# Reading a Flagellar Chaperone's Surface, One Variant at a Time

One glutamate on a helix of FliT, the flagellar protein from a Chlamydiia bacterium, draws an unusual crowd: several polar side chains from the same antibody loop converge on it. Around it lie greasy helix faces, with more charges at the edges. The binder is an antibody Fv, a VH paired with a VL. Everything here is computed, not measured: the complexes are predicted structures, and binding is judged from how good their interfaces look. Whether any of these designs binds in reality is unknown.

Target sequence: MEKLFYEIESTIDQLISNAQVLHRIAFDEGYADESDALRKMQESLLCRLIERDQQLEAFGLKDNLTEKFQIIEEKLSYFSHLNHQLVNKTFQHYSKS

Starting binder: VH: QVQLVQSGAEVKKPGSSVKVSCKASGGPLIDYYISWVRQAPGQGLEWMGWITPISGRTNYAQKFQGRVIITADESSNTAYMELNSLKSEDTAVYYCAKQDMVVDVDDDDEPLFNGLIWGQGTMVTVSS VL: DIVLTQTPLSLPVSLGDQASISCRSSQSPGLLKSLVYFHWYLQKPGQSPKLLIYKASNRASGVPDRFSGSGSGTDFTLKISRVEAEDLGVYFCSQEYILQPITFGAGTKLELK

Here is the predicted structure of the unmutated complex.
């Protein structure tokens, strides 16, 4: 249980770090290969996150883990914010064309 | 907003194949997955599979495994669905639909992040 | 495999009636409920489905406030407080995970008596 919890938090931390870099370089032609690699890494991390969450659901959430779960939900919310910023930047980029 | 425009209606014979195109405008395909969903006349919606264009990863519904091939071409911003060994029960409208590759916990977001944006549909008729 | 059981399959109404449509999922999603998205779509004849309610309870842009969604876990409900002619059509629920198969309900046809 707690190992899965740690793995989920670690995966979200990696998603956040990946999204922060991707947000900075997404449409810079000098970093096109790095941008593609970051998008592929995000996909891989999302697959891992979903697999771990499904394993965690099978075990069930104990009441004594509620505070740790809150921290994970807050980090996931921050990652979601970064995702929305990237999508908005994508629309802005395509509007200039 | 991303818009999806599909290729025109097709009439096919049993045993043949069909390839439907789905061209995106207003944004790149590489930020989304593209699902294919079909609807036989008077019937419900049946998910066939999706592709993640950035990696080319696909996931097919078990019913279509071995008959469906979903691809994407980044240079033309177009996804494709090919269905082989057509039968009369494959007569349907085939939709492509865009799903965002995002995790969304905020209730204030526009639907392009949380729900499907659908193409106009392509009627495929399979008859002798 | 997740199954969405939608009831009723046909809902005859008079204009001005309240309407209620139910959707039940065969499986609870993962513990991170923010990774699973439950939506309602409306399909009018000859048209593609259009998003009506996203994430169980949020109205999509331009959807009138007579539409409301509720529910969590495995049980979800769509309500229309006063049915208007433009509301007629087929309503579908969906359950959508990121990077997972999409599941649809069988549909509820909202039609005049």
């Amino acid at each position: 249980m707690e190992k899965l919890f740690y793995e989920i938090e670690s995966t979200i931390d990696q998603l956040i770090s990946n999204a922060q870099v991707l947000h900075r370089i997404a449409f810079d032609e000098g970093y096109a290969d790095e941008s593609d690699a970051l998008r592929k890494m995000q996909e891989s991390l999302l697959c891992r996150l979903i697999e771990r969450d499904q394993q965690l659901e099978a075990f069930g959430l104990k009441d004594n883990l509620t505070e740790k779960f809150q921290i994970i939900e807050e980090k996931l919310s921050y990652f979601s914010h970064l995702n929305h910023q990237l999508v908005n930047k994508t629309f802005q980029h395509y509007s200039k064309s | 907003q991303v818009q999806l425009v599909q290729s025109g209606a097709e009439v096919k014979k049993p045993g043949s194949s069909v390839k439907v195109s789905c061209k995106a405008s207003g944004g790149p395909l590489i930020d989304y997955y593209i699902s294919w969903v079909r609807q036989a006349p008077g019937q419900g919606l049946e998910w066939m599979g999706w592709i993640t264009p950035i990696s080319g990863r696909t996931n097919y519904a078990q019913k279509f495994q071995g008959r469906v091939i979903i691809t994407a071409d980044e240079s033309s911003n177009t996804a494709y669905m090919e269905l082989n060994s057509l039968k009369s029960e494959d007569t349907a409208v085939y939709y492509c639909a865009k799903q965002d590759m995002v995790v969304d916990v905020d209730d204030d977001d526009e639907p392009l992040f949380n729900g499907l944006i659908w193409g106009q549909g392509t009627m495929v008729t399979v008859s002798s | 495999d997740i199954v969405l059981t939608q009831t009723p399959l046909s809902l005859p109404v008079s204009l001005g009636d309240q309407a209620s449509i139910s959707c039940r999922s065969s499986q609870s999603p993962g513990l991170l409920k923010s990774l699973v998205y439950f939506h309602w779509y409306l399909q009018k004849p000859g048209q593609s489905p259009k998003l009506l309610i996203y994430k169980a309870s949020n109205r999509a842009s331009g959807v009138p406030d007579r539409f409301s969604g509720s529910g969590s876990g495995t049980d979800f409900t769509l309500k229309i407080s006063r049915v208007e002619a433009e509301d007629l059509g087929v309503y579908f629920c969906s359950q959508e995970y990121i990077l997972q198969p999409i599941t649809f309900g069988a549909g509820t046809k909202l039609e005049l008596k």

Residues are numbered straight along each chain as shown, not by an antibody scheme. The glutamate is target E43, met by VH T52, S55 and R57. VL L31, L32 and L35 lie near target L49, D53, L56, F69 and L76, while VL I98, L99 and Q100 cover L46, C47 and I50. Each variant below is compared with the parent, the best design so far.

## 1. VH I54M + VL L99I

If you make I54M in VH and L99I in VL, predicted binding goes down sharply, so the parent stays. In the parent, VH I54 rests on target D36, R39 and K40, and VL L99 covers E43, L46 and C47. The variant yields no trustworthy complex, so neither new contact can be read. Both swaps keep a greasy side chain, so lost hydrophobicity is not an obvious cause.

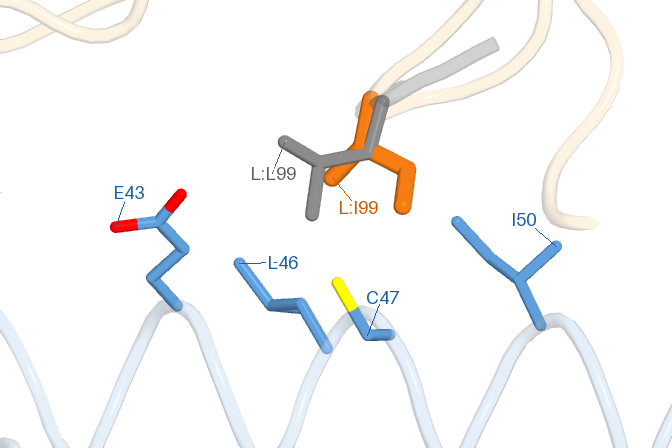
VL L99I, with the variant laid onto the earlier design's pose: old side chain gray, new one orange, and target E43, L46, C47 and I50 blue. Each close-up shows one of several predicted models, with close polar atoms joined by dashes; a bond that most other predictions lack is treated as absent in the text.

## 2. VH V105P + VL Y97L

The V105P + Y97L double mutation spares predicted affinity for the target, and the parent stays. VH V105 sits against target S77 and S80, with a backbone H-bond to S80. P105 gives up that bond and leans on S80 and H81. VL Y97 only grazed Q54, and L97 finds no lasting partner. Elsewhere, VH D108 gains an H-bond to H84 while VH V103 loses its backbone H-bond to N83, so gains and losses may roughly cancel.

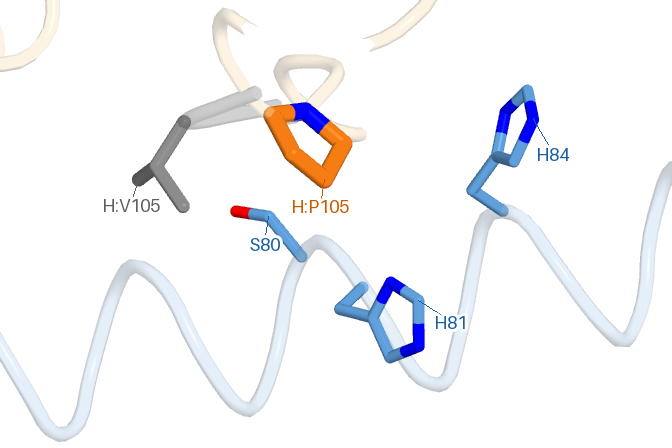
VH V105P, with the old binder laid onto the new pose, beside target S80, H81 and H84.

## 3. VH G26A + VH D109G + VL L31V + VL L32K

It seems that the G26A + D109G + L31V + L32K variant binds the target far less strongly than the parent, as modelled, and it is dropped. VL L31 and L32 both make backbone H-bonds to target D53 and pack against F69. VH D109 lies on H84, and VH G26 skims Y94. No reliable pose survives. Putting a charged lysine at VL 32, beside L49 and F69, is a plausible problem, but four substitutions arrive together and none can be singled out.

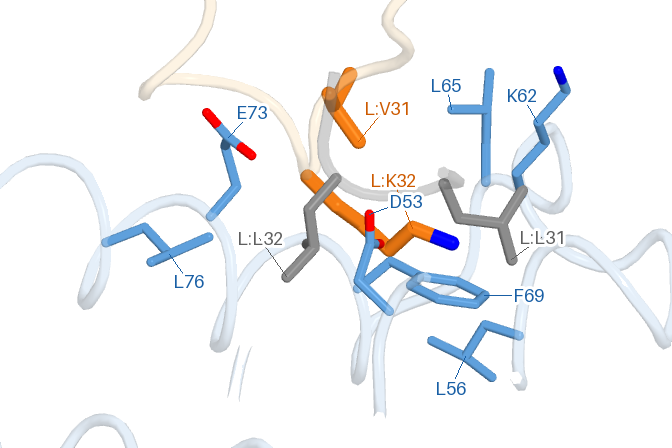
VL L31V and L32K, with target D53, L56, K62, L65, F69, E73 and L76.

## 4. VH G26K + VH S55K

If you make G26K and S55K in VH, predicted binding goes down by a large margin, and the parent stands. VH S55 H-bonds to target E43, while VH G26 lies at the edge near Y94. The new contacts can't be trusted. Lysine's positive charge should suit E43, so charge alone doesn't explain the drop; perhaps the longer side chain doesn't fit where a small serine did.

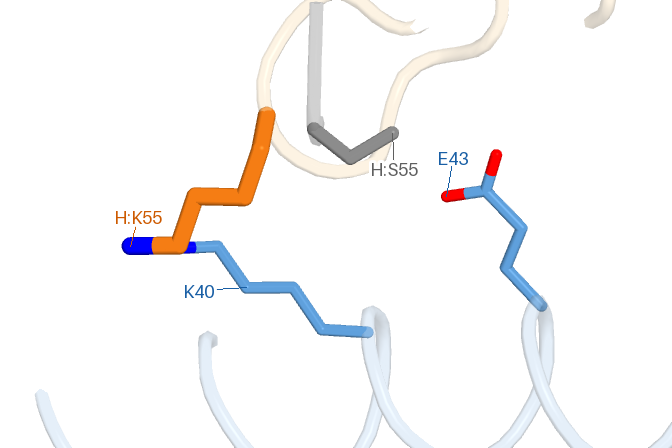
VH S55K, with the variant laid onto the earlier design's pose, near target K40 and E43.

## 5. VH L112G + VL L32Y

The L112G + L32Y double mutation compromises predicted affinity for the target, so neither substitution is kept. VL L32 packs on target L49, D53 and F69 and makes a backbone H-bond to D53. Y32 still touches D53 and reaches I72 and L76, but the backbone bond is gone. VH L112 brushed V87, and G112, with no side chain, has no lasting contact. Tyrosine's extra bulk may be awkward at VL 32, though the two effects aren't separated.

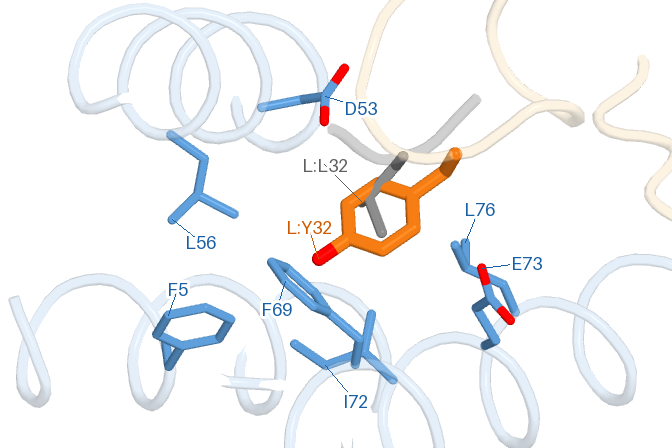
VL L32Y, with target F5, D53, L56, F69, I72, E73 and L76.

## 6. VH M101L + VL Y37N

It seems that the M101L + Y37N variant binds the target more strongly than the parent, by prediction, and both substitutions carry forward. The contacts don't say why. VH M101 lay on target E43, whereas L101 only skims Q42 and L46. VL 37 has no steady partner before or after. VL K33 gains a backbone H-bond to E73, yet VH V103 loses its backbone H-bond to N83 and VH D104 its H-bond to H84.

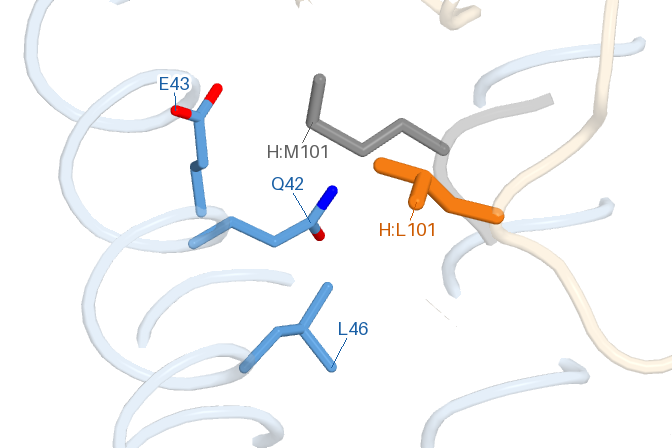
VH M101L, with target Q42, E43 and L46.

## 7. VH Y32K + VL Y97F + VL I98T + VL L99V

If you make Y32K in VH with Y97F, I98T and L99V in VL, predicted binding goes down heavily, and the parent is unchanged. In this parent, VL Y97 H-bonds to target D53 and packs on I50 and Q54; VL I98 covers I50; VL L99 covers L46, C47 and I50. VH Y32 merely skims V87. The variant has no dependable pose. Phenylalanine lacks the hydroxyl that tyrosine can use for H-bonding, which may contribute, but the blame can't be divided.

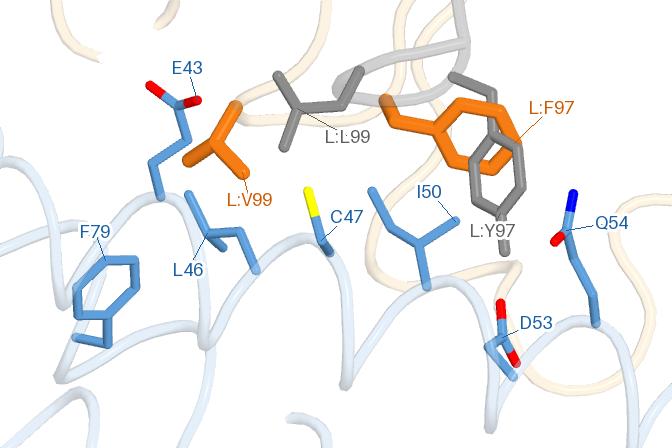
VL Y97F and L99V, with the variant laid onto the earlier design's pose, near target E43, L46, C47, I50, D53, Q54 and F79.

## 8. VH L101M + VH V105D + VL K33R + VL S34L

The L101M + V105D + K33R + S34L mutation spares predicted affinity for the target, and the parent stays. VL R33 forms a salt bridge with target E73, where K33 made a backbone H-bond. VL L34 trades S34's H-bond to E73 for packing on L76 and S77. VH D105 gives up packing on H84 for H-bonds to S77 and, through its backbone, S80. VH M101, like L101, touches L46 only lightly. One fair reading is that polar and greasy contacts are being exchanged at little net cost.

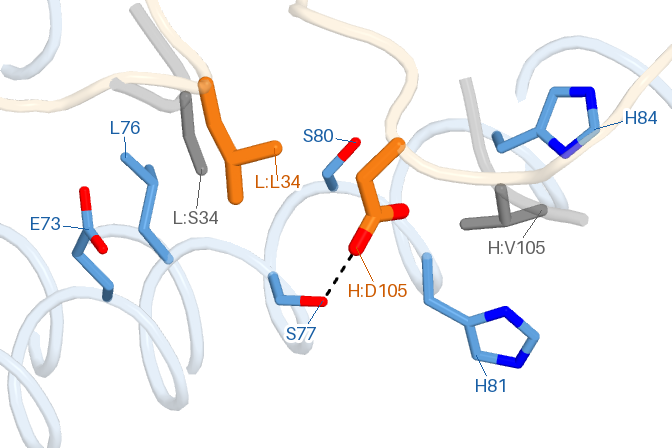
VH V105D and VL S34L, with target E73, L76, S77, S80, H81 and H84.

## 9. VH I30T + VH D31E + VL S28D + VL I98N

It seems that the I30T + D31E + S28D + I98N variant binds the target less strongly than the parent, on the computed evidence, and it is set aside. VH E31 keeps D31's salt bridge with target R39. VH T30, however, loses I30's packing on R39, and VL N98 only skims I50, where I98 packed firmly. VL D28 stays at the fringe by E57, as S28 did. The likeliest weakness is polar side chains replacing greasy ones at VH 30 and VL 98.

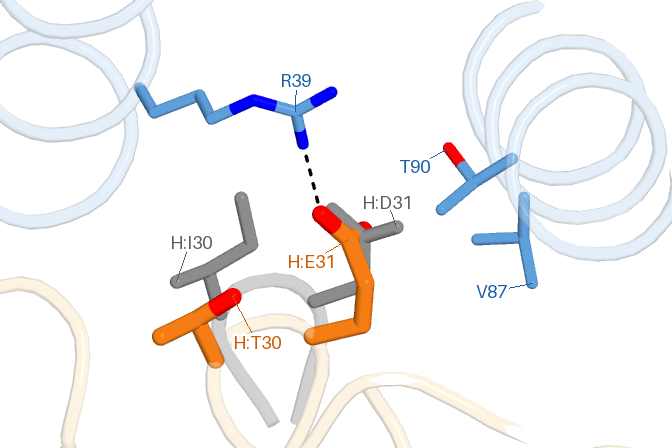
VH I30T and D31E, with target R39, V87 and T90.

## 10. VH G27Y + VL I98V

If you make G27Y in VH and I98V in VL, predicted binding goes up, and both substitutions join the parent. VH G27 could only graze target Y94. Y27 packs on V87, T90 and F91, an added aromatic surface that probably helps. VL V98 holds the same place on I50 as I98 did, so it offers no visible reason for the gain.

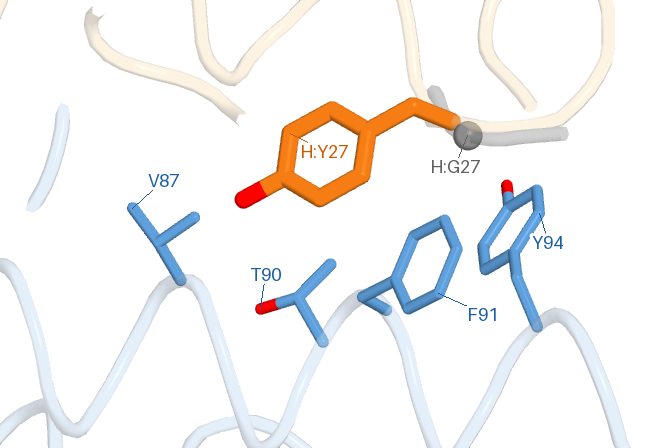
VH G27Y, with target V87, T90, F91 and Y94.

## 11. VH Y27R + VL Y97W

The Y27R + Y97W double mutation compromises predicted affinity for the target, so Y27 and Y97 remain. VH R27 only skims target V87 and F91, where Y27 packed well. VL W97 keeps Q54 but loses I50 and the H-bond to D53. A charged arginine is probably a poorer match than tyrosine for V87 and F91, though the tryptophan may share the cost.

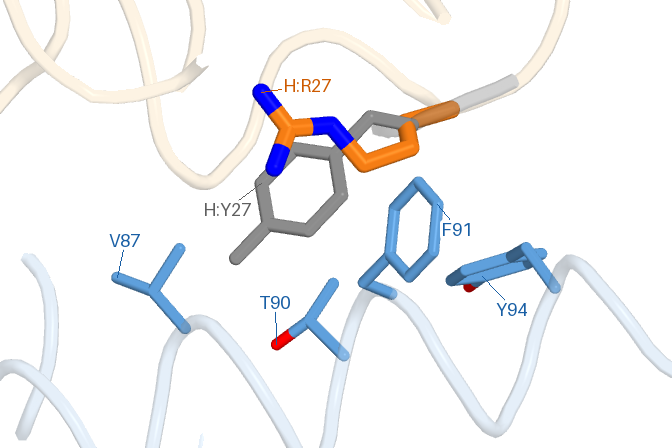
VH Y27R, with target V87, T90, F91 and Y94.

## 12. VL L99S + VL Q100E

It seems that the L99S + Q100E variant is predicted to bind the target less strongly than the parent, which is retained. VL L99 packs on target L46 and C47; S99 leaves both and just touches I50. VL E100 stays on I50, as Q100 did. A small polar serine probably can't replace leucine's greasy surface here, although the new charge at VL 100 was not tested separately.

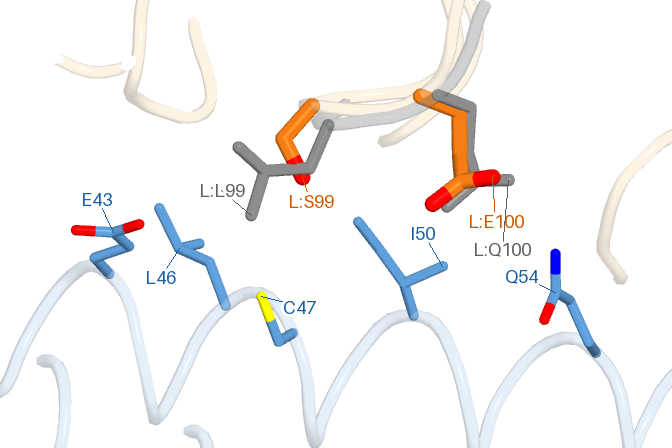
VL L99S and Q100E, with target E43, L46, C47, I50 and Q54.

## 13. VH L101F + VH L112F

If you make L101F and L112F in VH, predicted binding stays put, and the parent is kept. VH F101 packs on target Q42 and L46, which L101 only skimmed. VH F112 adds V87 to L112's contact with F91. Meanwhile VH R57 loses its packing on C47. The larger aromatic rings do touch more, but that brings no predicted advantage.

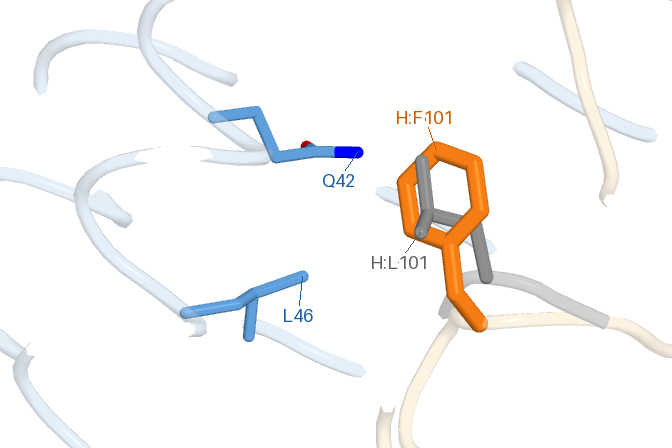
VH L101F, with target Q42 and L46.

## 14. VH Y27G + VL Y97K

The Y27G + Y97K double mutation compromises predicted affinity for the target, and the parent remains. VH G27 falls back to grazing target Y94, without Y27's packing on V87, T90 and F91. VL K97 makes a salt bridge with D53 but abandons I50 and Q54. The new charge pair is sensible in itself; it may not repay the aromatic surface lost at both positions.

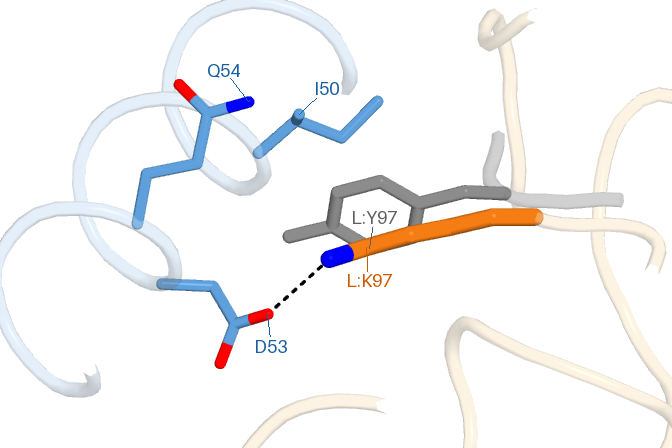
VL Y97K, with target I50, D53 and Q54.

## 15. VH P53R + VH V102I + VH V105I + VL V98I

It seems that the P53R + V102I + V105I + V98I variant binds the target more strongly than the parent, as predicted, and all four substitutions carry forward. VH I105 packs on target L76 and S80 and keeps the backbone H-bond to S80. VH I102 stays on N83, VL I98 stays on I50, and VH R53 has no steady contact. VH Y27 swings from V87, T90 and F91 to Y94, adding an H-bond. Slightly larger greasy side chains may help, but the gain belongs to the set.

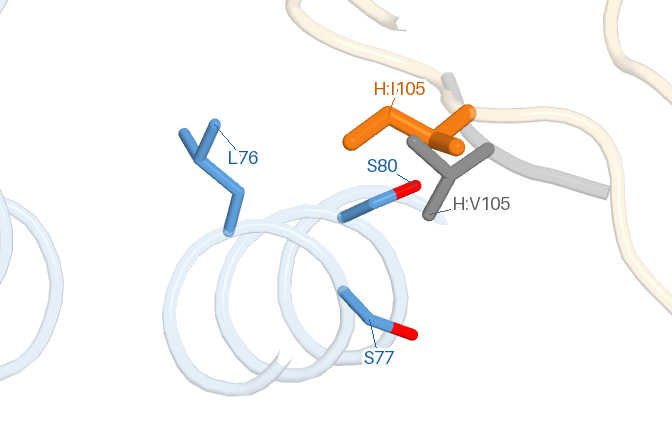
VH V105I, with target L76, S77 and S80.

## 16. VH T52Q + VL P29L

If you make T52Q in VH and P29L in VL, predicted binding goes down steeply, so the parent stays. VH Q52 keeps T52's H-bond to target E43 but not its packing there. VL L29 remains at the fringe near D53 and Q54. The whole pose shifts: VH Y27 loses its H-bond to Y94, and VH L29 and I30 come away from F91 and V87. Glutamine's greater length may disturb the fit, but VL P29L could also be responsible.

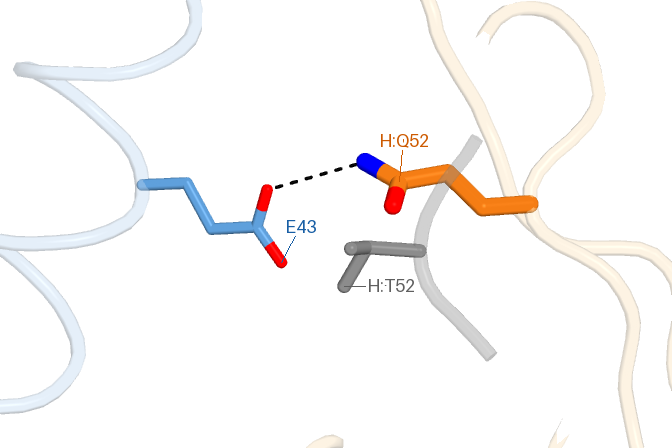
VH T52Q, with target E43.

## 17. VH Y27G + VL K33R

The Y27G + K33R double mutation spares predicted affinity for the target, and the parent keeps its place. VH G27 loses Y27's H-bond and packing on target Y94, though VH P28 now packs there. VH L29 also leaves T90 and F91. VL R33 gains a salt bridge with E57, and that opposite-charge pairing may offset the losses.

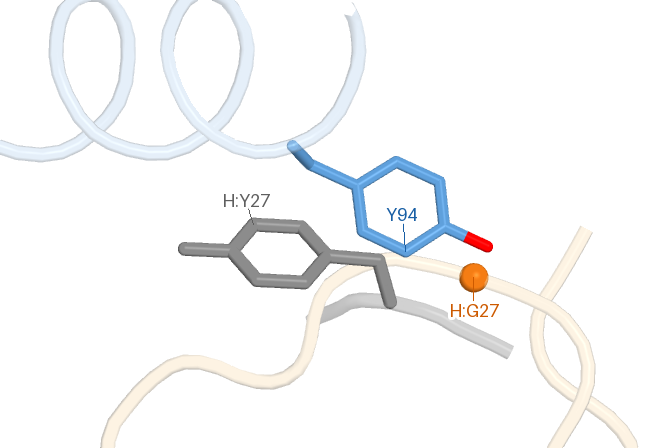
VH Y27G, with the old binder laid onto the new pose, near target Y94.

## 18. VH I102T + VL L99P

It seems that the I102T + L99P variant is predicted to bind the target far less strongly than the parent, and it is rejected. VL P99 moves onto target I50 and gives up L46 and C47. VH T102 leaves N83 for F91. The pose shifts too, and VH Y27 loses Y94. Proline's rigidity may not suit VL 99, but VH I102T could matter as much.

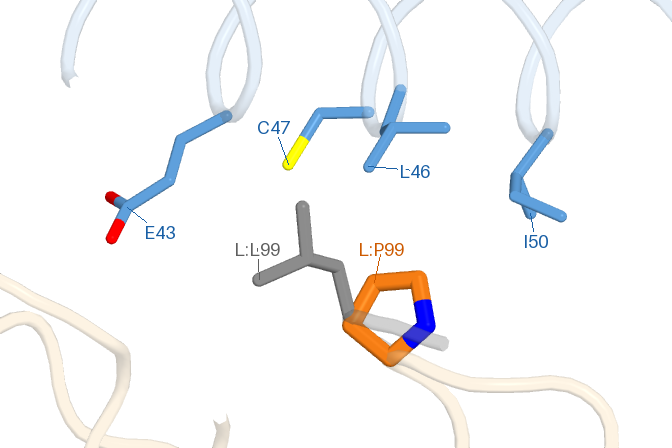
VL L99P, with target E43, L46, C47 and I50.

## The best design

The overall best is the variant from section 15, predicted to bind far better than the starting design. It differs from the start by VH G27Y, P53R, M101L, V102I and V105I, and by VL Y37N. VL I98 is back to its original identity.

Final binder: VH: QVQLVQSGAEVKKPGSSVKVSCKASGYPLIDYYISWVRQAPGQGLEWMGWITRISGRTNYAQKFQGRVIITADESSNTAYMELNSLKSEDTAVYYCAKQDLIVDIDDDDEPLFNGLIWGQGTMVTVSS VL: DIVLTQTPLSLPVSLGDQASISCRSSQSPGLLKSLVNFHWYLQKPGQSPKLLIYKASNRASGVPDRFSGSGSGTDFTLKISRVEAEDLGVYFCSQEYILQPITFGAGTKLELK

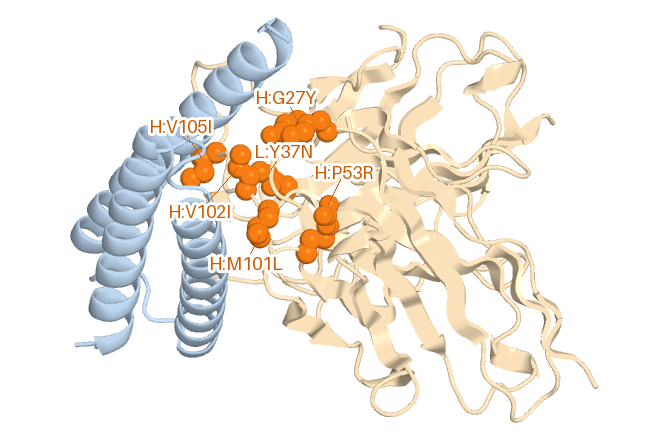
The whole final complex, with the target pale blue, the binder pale orange, and side chains that differ from the start as orange spheres.

## What this target wants from a binder

The predictions favor a compact, polar grip on target E43: VH T52 and S55 H-bond to it, and R57 forms a salt bridge. Longer replacements at 52 and 55 appear only in variants that fall far behind, each with a companion edit. VH D31 supplies the matching negative charge for target R39.

On the VL side, they favor leucine at 99 against L46 and C47; isoleucine, valine, serine and proline there all come in weaker variants. VL L32 also looks worth keeping, since lysine and tyrosine both arrive with losses. Isoleucine or valine suits VL 98 over I50, while threonine and asparagine appear only in weaker variants. Tyrosine is the safest choice at VL 97, combining a greasy face with an H-bond to D53, although leucine was tolerated once.

Other positions are more forgiving. VH 101 accepts leucine, methionine or phenylalanine, and VH 105 accepts quite different side chains, with isoleucine in the best design. Tyrosine at VH 27 accompanies a gain, but glycine later matches it alongside VL K33R, so its value seems to depend on context.

What to avoid, on this evidence, is placing polar or charged side chains over the greasy L46, C47 and I50 patch, or assuming that more contact means better predicted binding. Most of these edits were tested in company, so each lesson is a lead to test singly, not a rule.